# Fitting a minibinder to a DNA polymerase beta domain protein

A phenylalanine on a short helix marked this binding site, lying among other hydrophobic side chains with charged residues around the rim. The target was a DNA polymerase beta domain-containing protein from Nitrospirota, possibly one domain of a larger protein, and the binder was a 77-residue helical minibinder. All structures and binding effects described here were computed, and none was measured.

Target sequence: MLKRKPSSLLEVIGVLREHKDTLVNKFGVTDIAVFGSYVRNEQKKRSDIDILVELKQEYETFNNYMELVFFLEKKMRGKVDVVMKEGIRKELRSIILQEAVPV

Starting binder: SEKIIEKFILQMLEELFGEEEGEKLLSEEKDEKLLELVKKKIKKIKDKKKRRFAEKGLKMVEKYIEEEEEEEEEEEQ

This is the structural model for those sequences.
Amino acid sequence: MLKRKPSSLLEVIGVLREHKDTLVNKFGVTDIAVFGSYVRNEQKKRSDIDILVELKQEYETFNNYMELVFFLEKKMRGKVDVVMKEGIRKELRSIILQEAVPV
Amino acid sequence: SEKIIEKFILQMLEELFGEEEGEKLLSEEKDEKLLELVKKKIKKIKDKKKRRFAEKGLKMVEKYIEEEEEEEEEEEQ
């Protein structure tokens, strides 16, 4: 049934696509992708779901970011690690951007 | 960029401690004390949703400190 945490990349993408209009219109998302263990097919049941986002400048606030995280965790029924593209550590940037799967 | 993370941390600290104290904490406190003060404040939050908000903010502070550790090598005497 649809009341469990996604177990595959395709399921994660499906949830994101289902809510794309809300992500754009309420939270100001301009770009969104999946990265990390789900992309590498290394995820375990307790793995965080790693999401990479860009937001419109006026939506780049702590409160909006946290509301976005809370929204995604509710829809994913699990822990989500939302990373701002602008906030990626310099050393990790090429790795994350190379593996990221756009939605 | 790193500036977006600092912006978010400052805004979170301002919500927890007030505008003036939040800026002072970010610029003046040792990372370990900053973490301790944030954790202590979070424990006093009784609303479960607000506490989870603050706990996510704590992760941002922890990442910020992790990134700073390389930059502090020459400060300690």

Initially, binder helix 1 laid Phe8, Gln11 and Met12 against target Phe62, while helix 4 reached target Tyr65, Met66 and Phe70. Each variant was made from, and compared with, the best design so far, called the template. Substitutions always refer to the binder.

## 1. I4M and K56Y

Together, I4M and K56Y were expected to reduce affinity. Binder Ile4 had packed against target Glu60 and Glu86, and Lys56 had touched target Met66 and Val69 while pairing with Glu73. The variant could not be placed reliably, so neither substitution could be singled out.

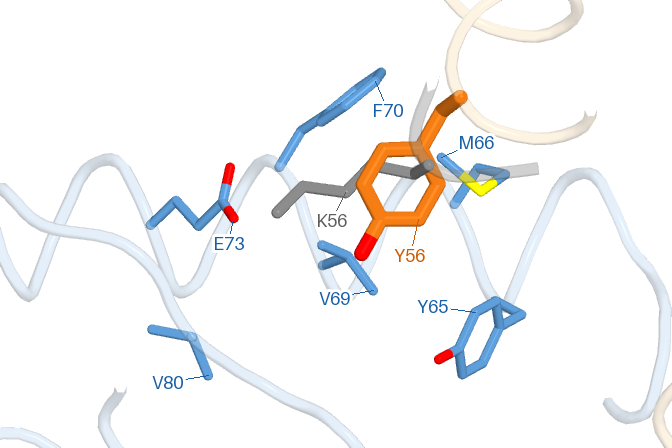
K56Y near target Tyr65, Met66, Val69 and Glu73, with the old side chain gray, the new one orange and target residues blue. Throughout, dashed lines are the polar contacts of just the one model drawn; the discussion ignores those that don't recur across predictions.

## 2. I4L

I4L was predicted to be strongly deleterious. Leucine moves isoleucine's branch one carbon outward, which might have altered packing against target Glu60 and Glu86, but no trustworthy binding arrangement emerged to show this.

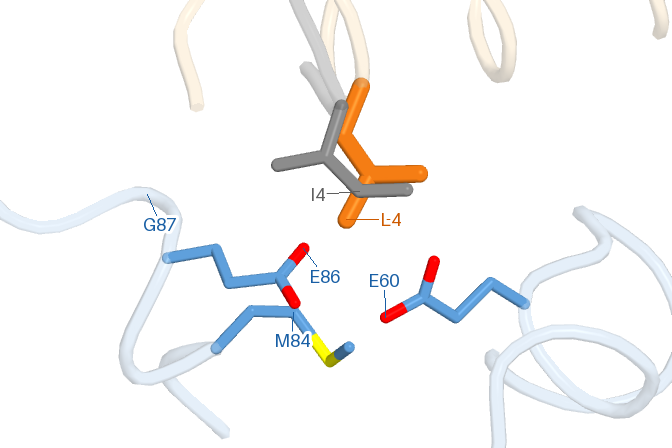
I4L beside target Glu60, Met84, Glu86 and Gly87.

## 3. F53M

F53M came out far ahead in the prediction and became the template. In helix 4, phenylalanine had packed against target Met66, Glu67 and Phe70; methionine kept Met66 and Phe70 and exchanged Glu67 for Asn63. A flexible hydrophobic chain probably fitted this surface better than a rigid ring. The gain came even though binder Ser1 lost its backbone hydrogen bond to target Glu86.

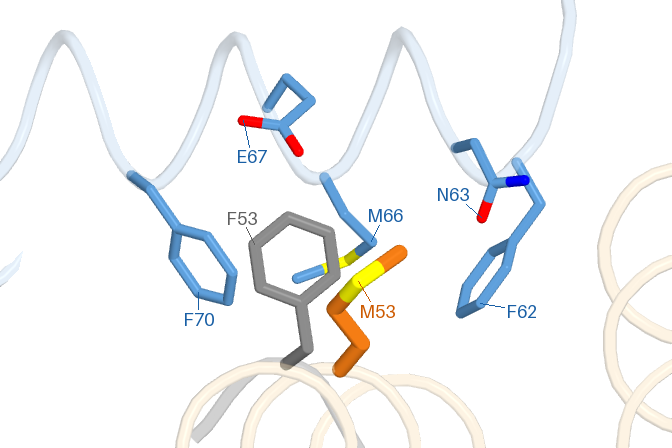
F53M among target Phe62, Asn63, Met66, Glu67 and Phe70.

## 4. E15M

E15M was expected to enhance affinity and was carried forward. In helix 1, glutamate's hydrogen bond to target Asn63 gave way to methionine's light contact with target Phe62, and binder Lys56 lost its salt bridge to target Glu73. Removing a charge beside the aromatic patch may have mattered more than the meager new packing.

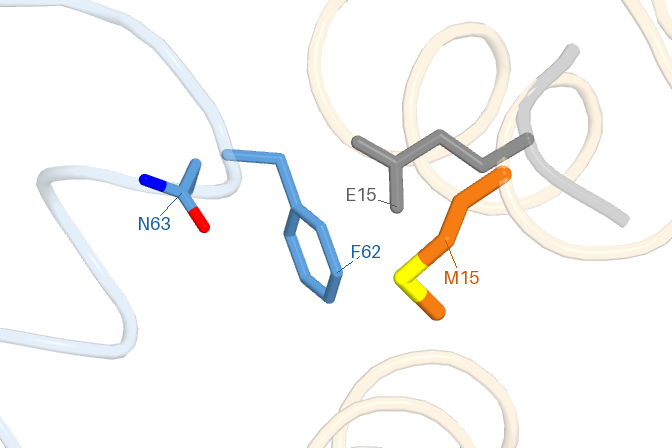
E15M beside target Phe62 and Asn63.

## 5. M60I

M60I underperformed in silico. Methionine had packed against target Phe62 and Tyr65 from helix 4, whereas the shorter, branched isoleucine only grazed them. Reach therefore seemed important, and the return of binder Lys56's salt bridge to target Glu73 did not compensate.

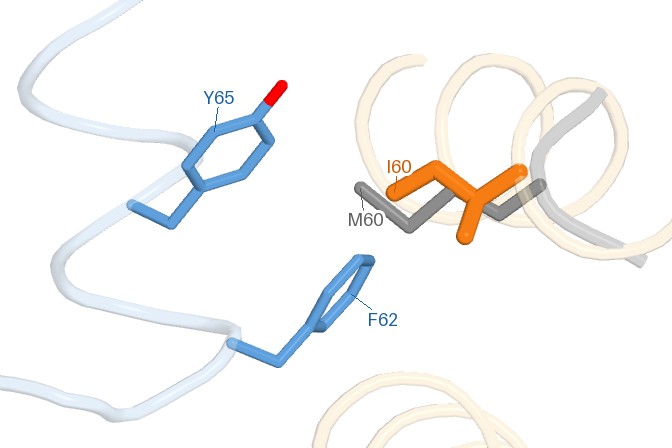
M60I facing target Phe62 and Tyr65.

## 6. K49R

K49R was predicted to be neutral, leaving the template in place. Both long, positive side chains paired with target Glu67 and lay against Phe70. Binder Lys56 gained a salt bridge to target Asp81, without evident benefit.

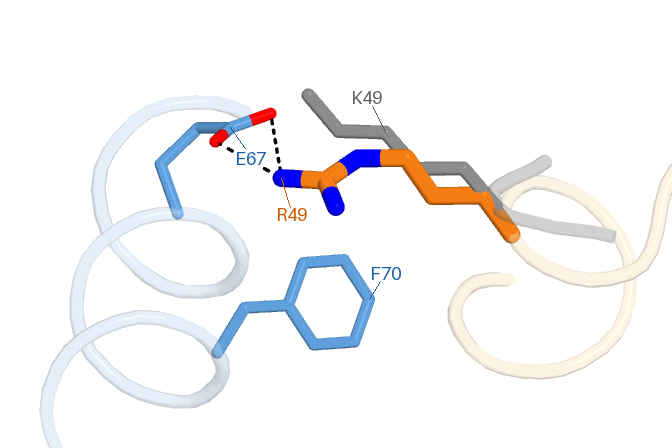
K49R beside target Glu67 and Phe70.

## 7. E2N and K63S

The combination of E2N and K63S was expected to help, and it became the template. Position 2 had no persistent target contact before or after. Lys63 also had none by this stage, and its replacement, serine, just brushed target Arg89. Elsewhere, binder Lys56 paired with target Asp81, and binder Glu66 with target Arg89. Removing a positive charge near that arginine may have eased the approach, but neither substitution was tested alone.

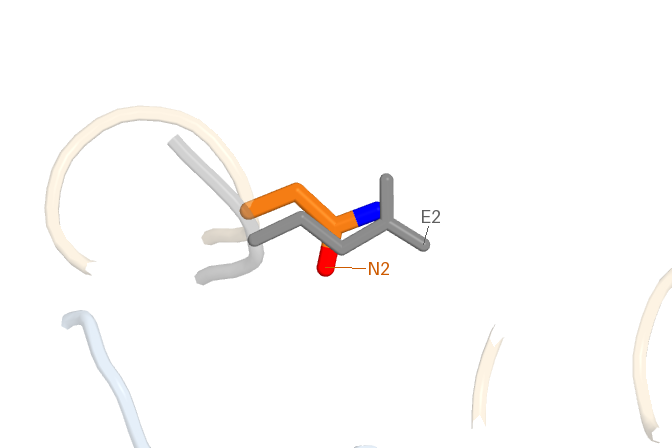
E2N, with no target residue close enough to draw.

## 8. I4L and M60I

Pairing I4L with M60I was expected to hurt. Leucine retained isoleucine's contacts with target Glu60 and Glu86 and added Met84, but Ile60 again scarcely reached target Phe62 and Tyr65. Binder Lys56 also lost target Tyr65 and Asp81. The earlier result for M60I made it the likelier cause.

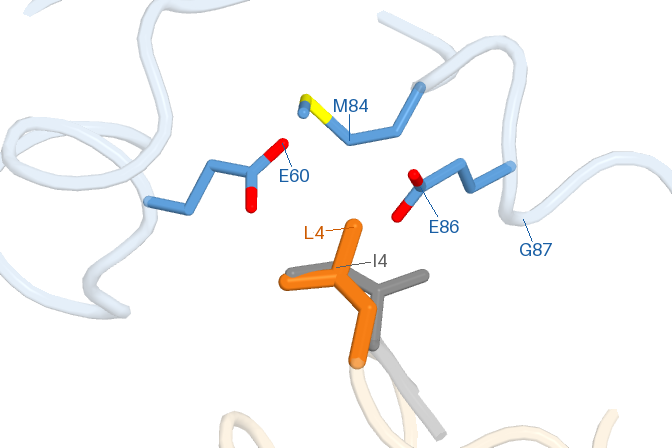
I4L near target Glu60, Met84 and Glu86.

## 9. E68L

E68L left predicted affinity essentially unchanged and was not kept. Neither side chain engaged the target steadily from this part of helix 4, although neighboring binder Glu67 came to rest against target Arg89.

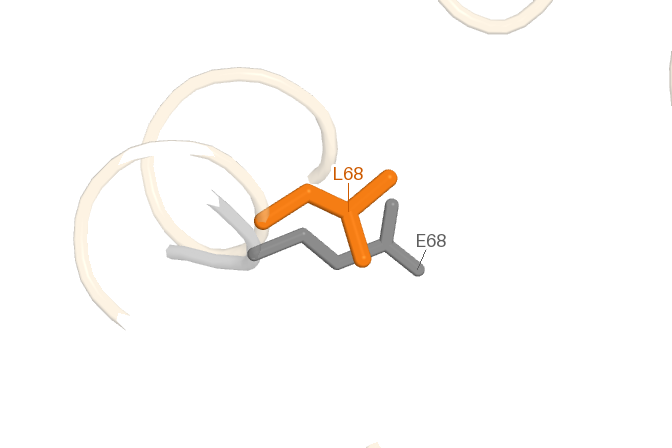
E68L, with no target residue within drawing range.

## 10. K49R

On the newer template, K49R again proved neutral in the prediction. Arginine reproduced lysine's salt bridge to target Glu67 and its packing on Phe70, suggesting that either basic residue served.

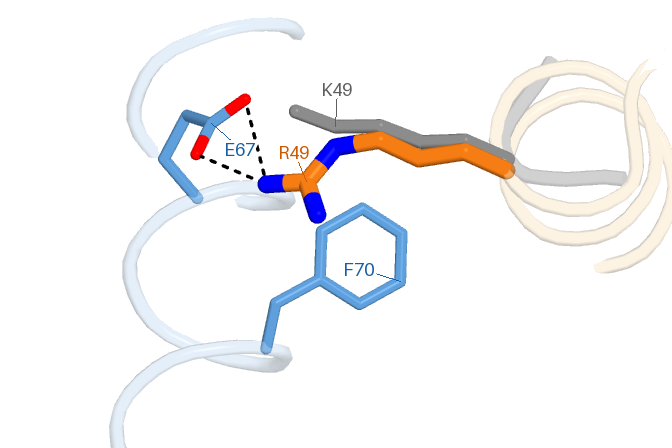
K49R against target Glu67 and Phe70.

## 11. R52H and G57L

The variant carrying R52H and G57L came out far behind in silico. Histidine still packed against target Phe70, but offered Glu73 a hydrogen bond where arginine had made a salt bridge. Leucine, like the glycine before it, made only glancing contact with target Phe62. Binder Lys56 lost target Tyr65 and Asp81, and Gln11 lost target Thr61. Either the missing charge or the added bulk could have unsettled the interface.

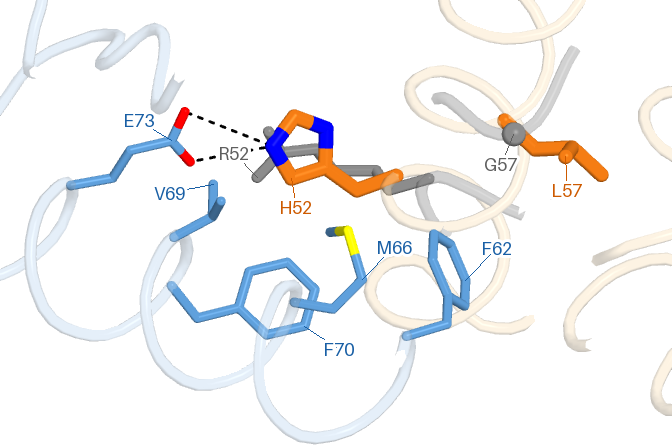
R52H and G57L near target Phe62, Met66, Phe70 and Glu73.

## 12. M15Y and R52S

M15Y with R52S was expected to reduce affinity sharply. Serine lacks the length and charge with which arginine had engaged target Phe70 and Glu73, while tyrosine added bulk where methionine had skimmed target Phe62. No dependable complex was predicted. Both variants lacking Arg52 thus fared badly, although each carried another substitution.

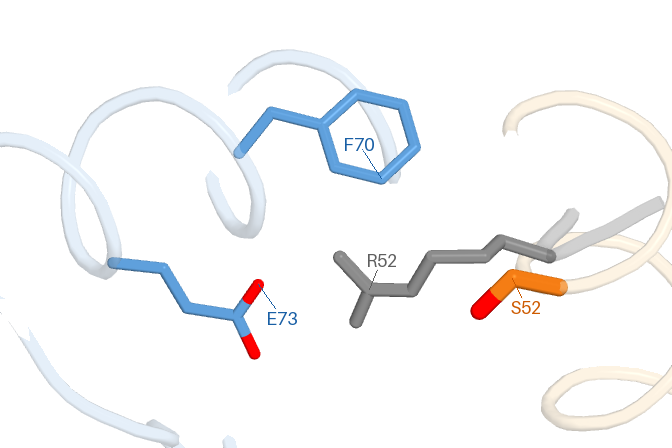
R52S near target Phe70 and Glu73, with the variant laid onto the earlier design's pose.

## 13. M60I

Tested alone on the current template, M60I was predicted to be deleterious. Close packing against target Phe62 and Tyr65 again dwindled, while binder Lys56 left target Tyr65 and switched from Asp81 to Glu73. This substitution could therefore account for the decline of variant 8.

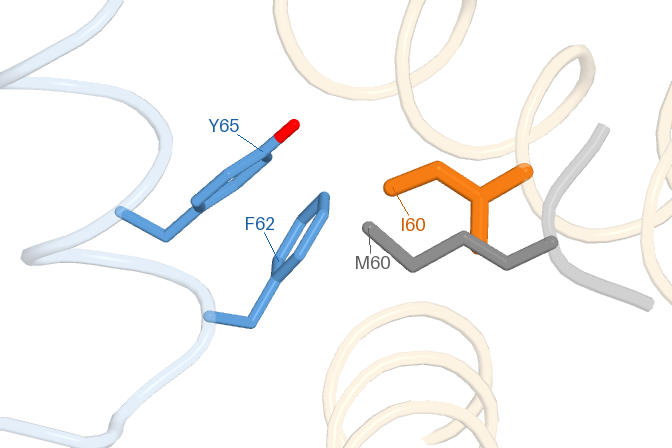
M60I opposite target Phe62 and Tyr65.

## 14. F8H

F8H came out behind in the prediction. Histidine kept phenylalanine's contacts with target Glu60, Thr61, Phe62 and Tyr65, and even added Met84. The contacts alone did not explain the loss; a smaller, more polar ring probably suited these aromatic surroundings less well.

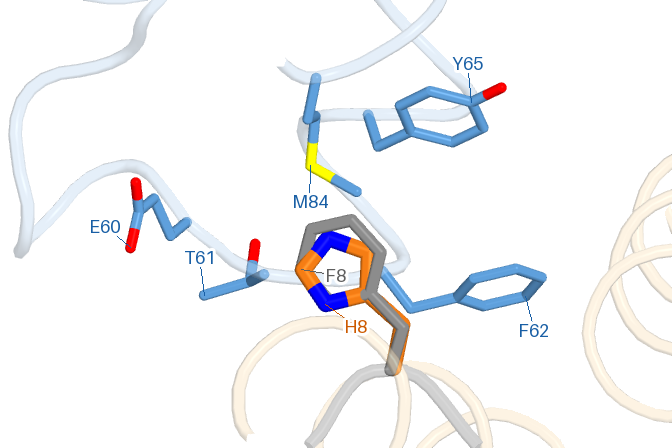
F8H among target Glu60, Thr61, Phe62, Tyr65 and Met84.

## 15. E70S

E70S made no appreciable difference to predicted binding and was set aside. Glutamate had paired with target Arg89 but also lay near the like charge of target Glu91. Serine gave up both the attraction and the repulsion, which may have roughly canceled.

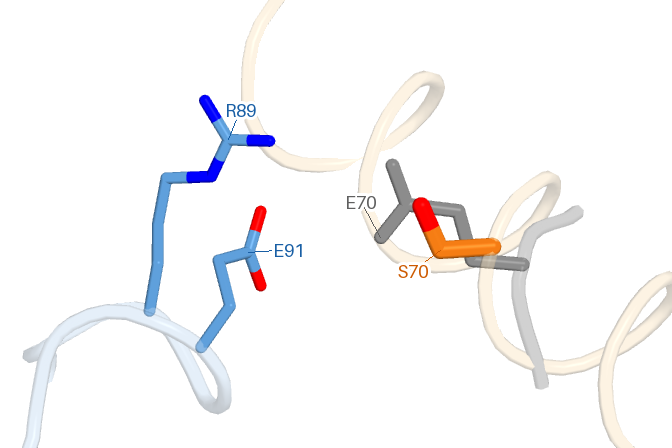
E70S near target Arg89 and Glu91.

## 16. K49R and K56V

K49R with K56V performed about as well as the template in silico and did not replace it. Arg49 preserved the contacts with target Glu67 and Phe70. Valine kept target Met66 but lost lysine's packing on Tyr65 and salt bridge to Asp81. Because K49R alone had been neutral, those lost contacts appeared dispensable.

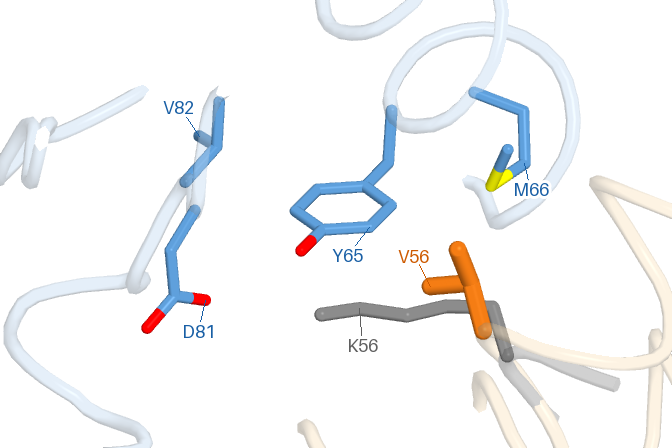
K56V near target Tyr65, Met66, Asp81 and Val82.

## 17. E36R

E36R was predicted to be neutral and was not adopted. This charge reversal lay in helix 3, where neither residue made lasting contact with the target.

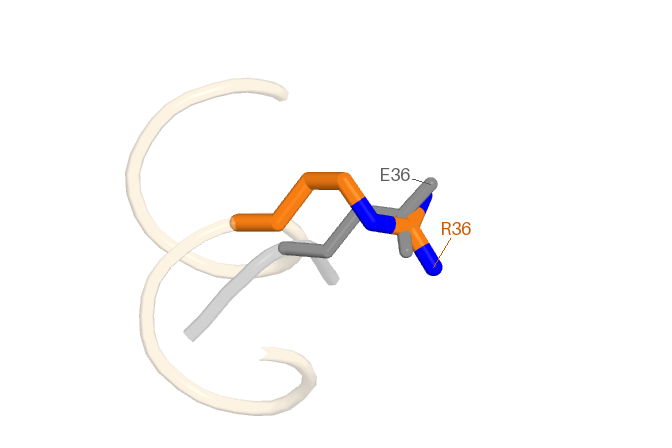
E36R, with no target residue near enough to appear.

## 18. I4L and K49R

I4L with K49R came out level with the template in the prediction, so neither was retained. Leucine kept target Glu60 and traded Glu86 for Met84, while arginine maintained lysine's contacts. The severe penalty for I4L in variant 2 therefore seemed to depend on the surrounding sequence.

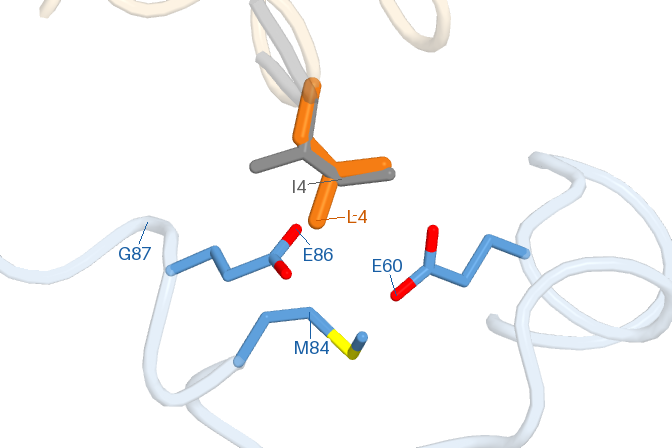
I4L alongside target Glu60, Met84 and Glu86.

## 19. E70D

E70D was expected neither to help nor to hurt, and the template stood. The shorter acid still paired with target Arg89 and still lay near Glu91, preserving the same compromise.

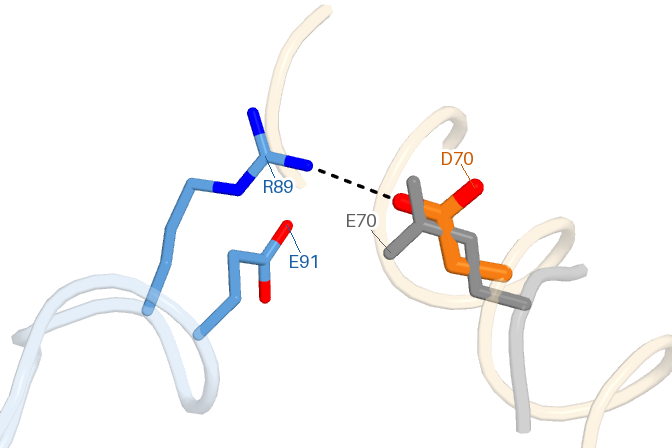
E70D beside target Arg89 and Glu91.

## What the target favored

The best design was variant 7, carrying E2N, E15M, F53M and K63S. It came out far ahead of the starting binder in the prediction, with a confidently modeled interface.

Final binder: SNKIIEKFILQMLEMLFGEEEGEKLLSEEKDEKLLELVKKKIKKIKDKKKRRMAEKGLKMVESYIEEEEEEEEEEEQ

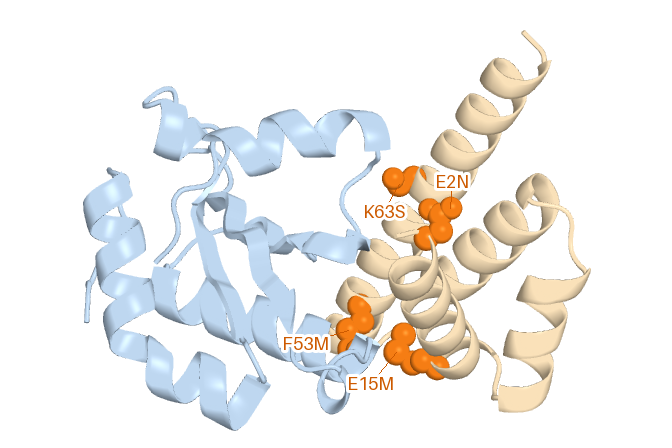
The final complex, with the target pale blue, the binder pale orange and the side chains that differ from the start as orange spheres.

The predictions favored hydrophobic coverage of target Phe62, Tyr65, Met66 and Phe70. Binder Phe8, Met12, Met53 and Met60 supplied that core, with Gln11 hydrogen bonding to the backbone of target Phe62. Position 8 preferred phenylalanine to a polar ring, position 53 flexible methionine to phenylalanine, and position 60 methionine's reach to isoleucine's branching. At the edge, position 15 did better with methionine than with glutamate.

Around this core, long basic side chains at binder positions 49 and 52 lay against target Phe70 and paired with target Glu67 and Glu73, respectively. Lysine or arginine served at 49, whereas Arg52 seemed worth preserving, on evidence from paired substitutions only. The salt bridges from binder positions 56 and 70 appeared optional, and substitutions at the noncontacting positions 36 and 68 gained nothing. Isoleucine remained the safer choice at position 4. Above all, the predictions argued against shortening the side chains that reached the target's aromatic patch or making them more polar.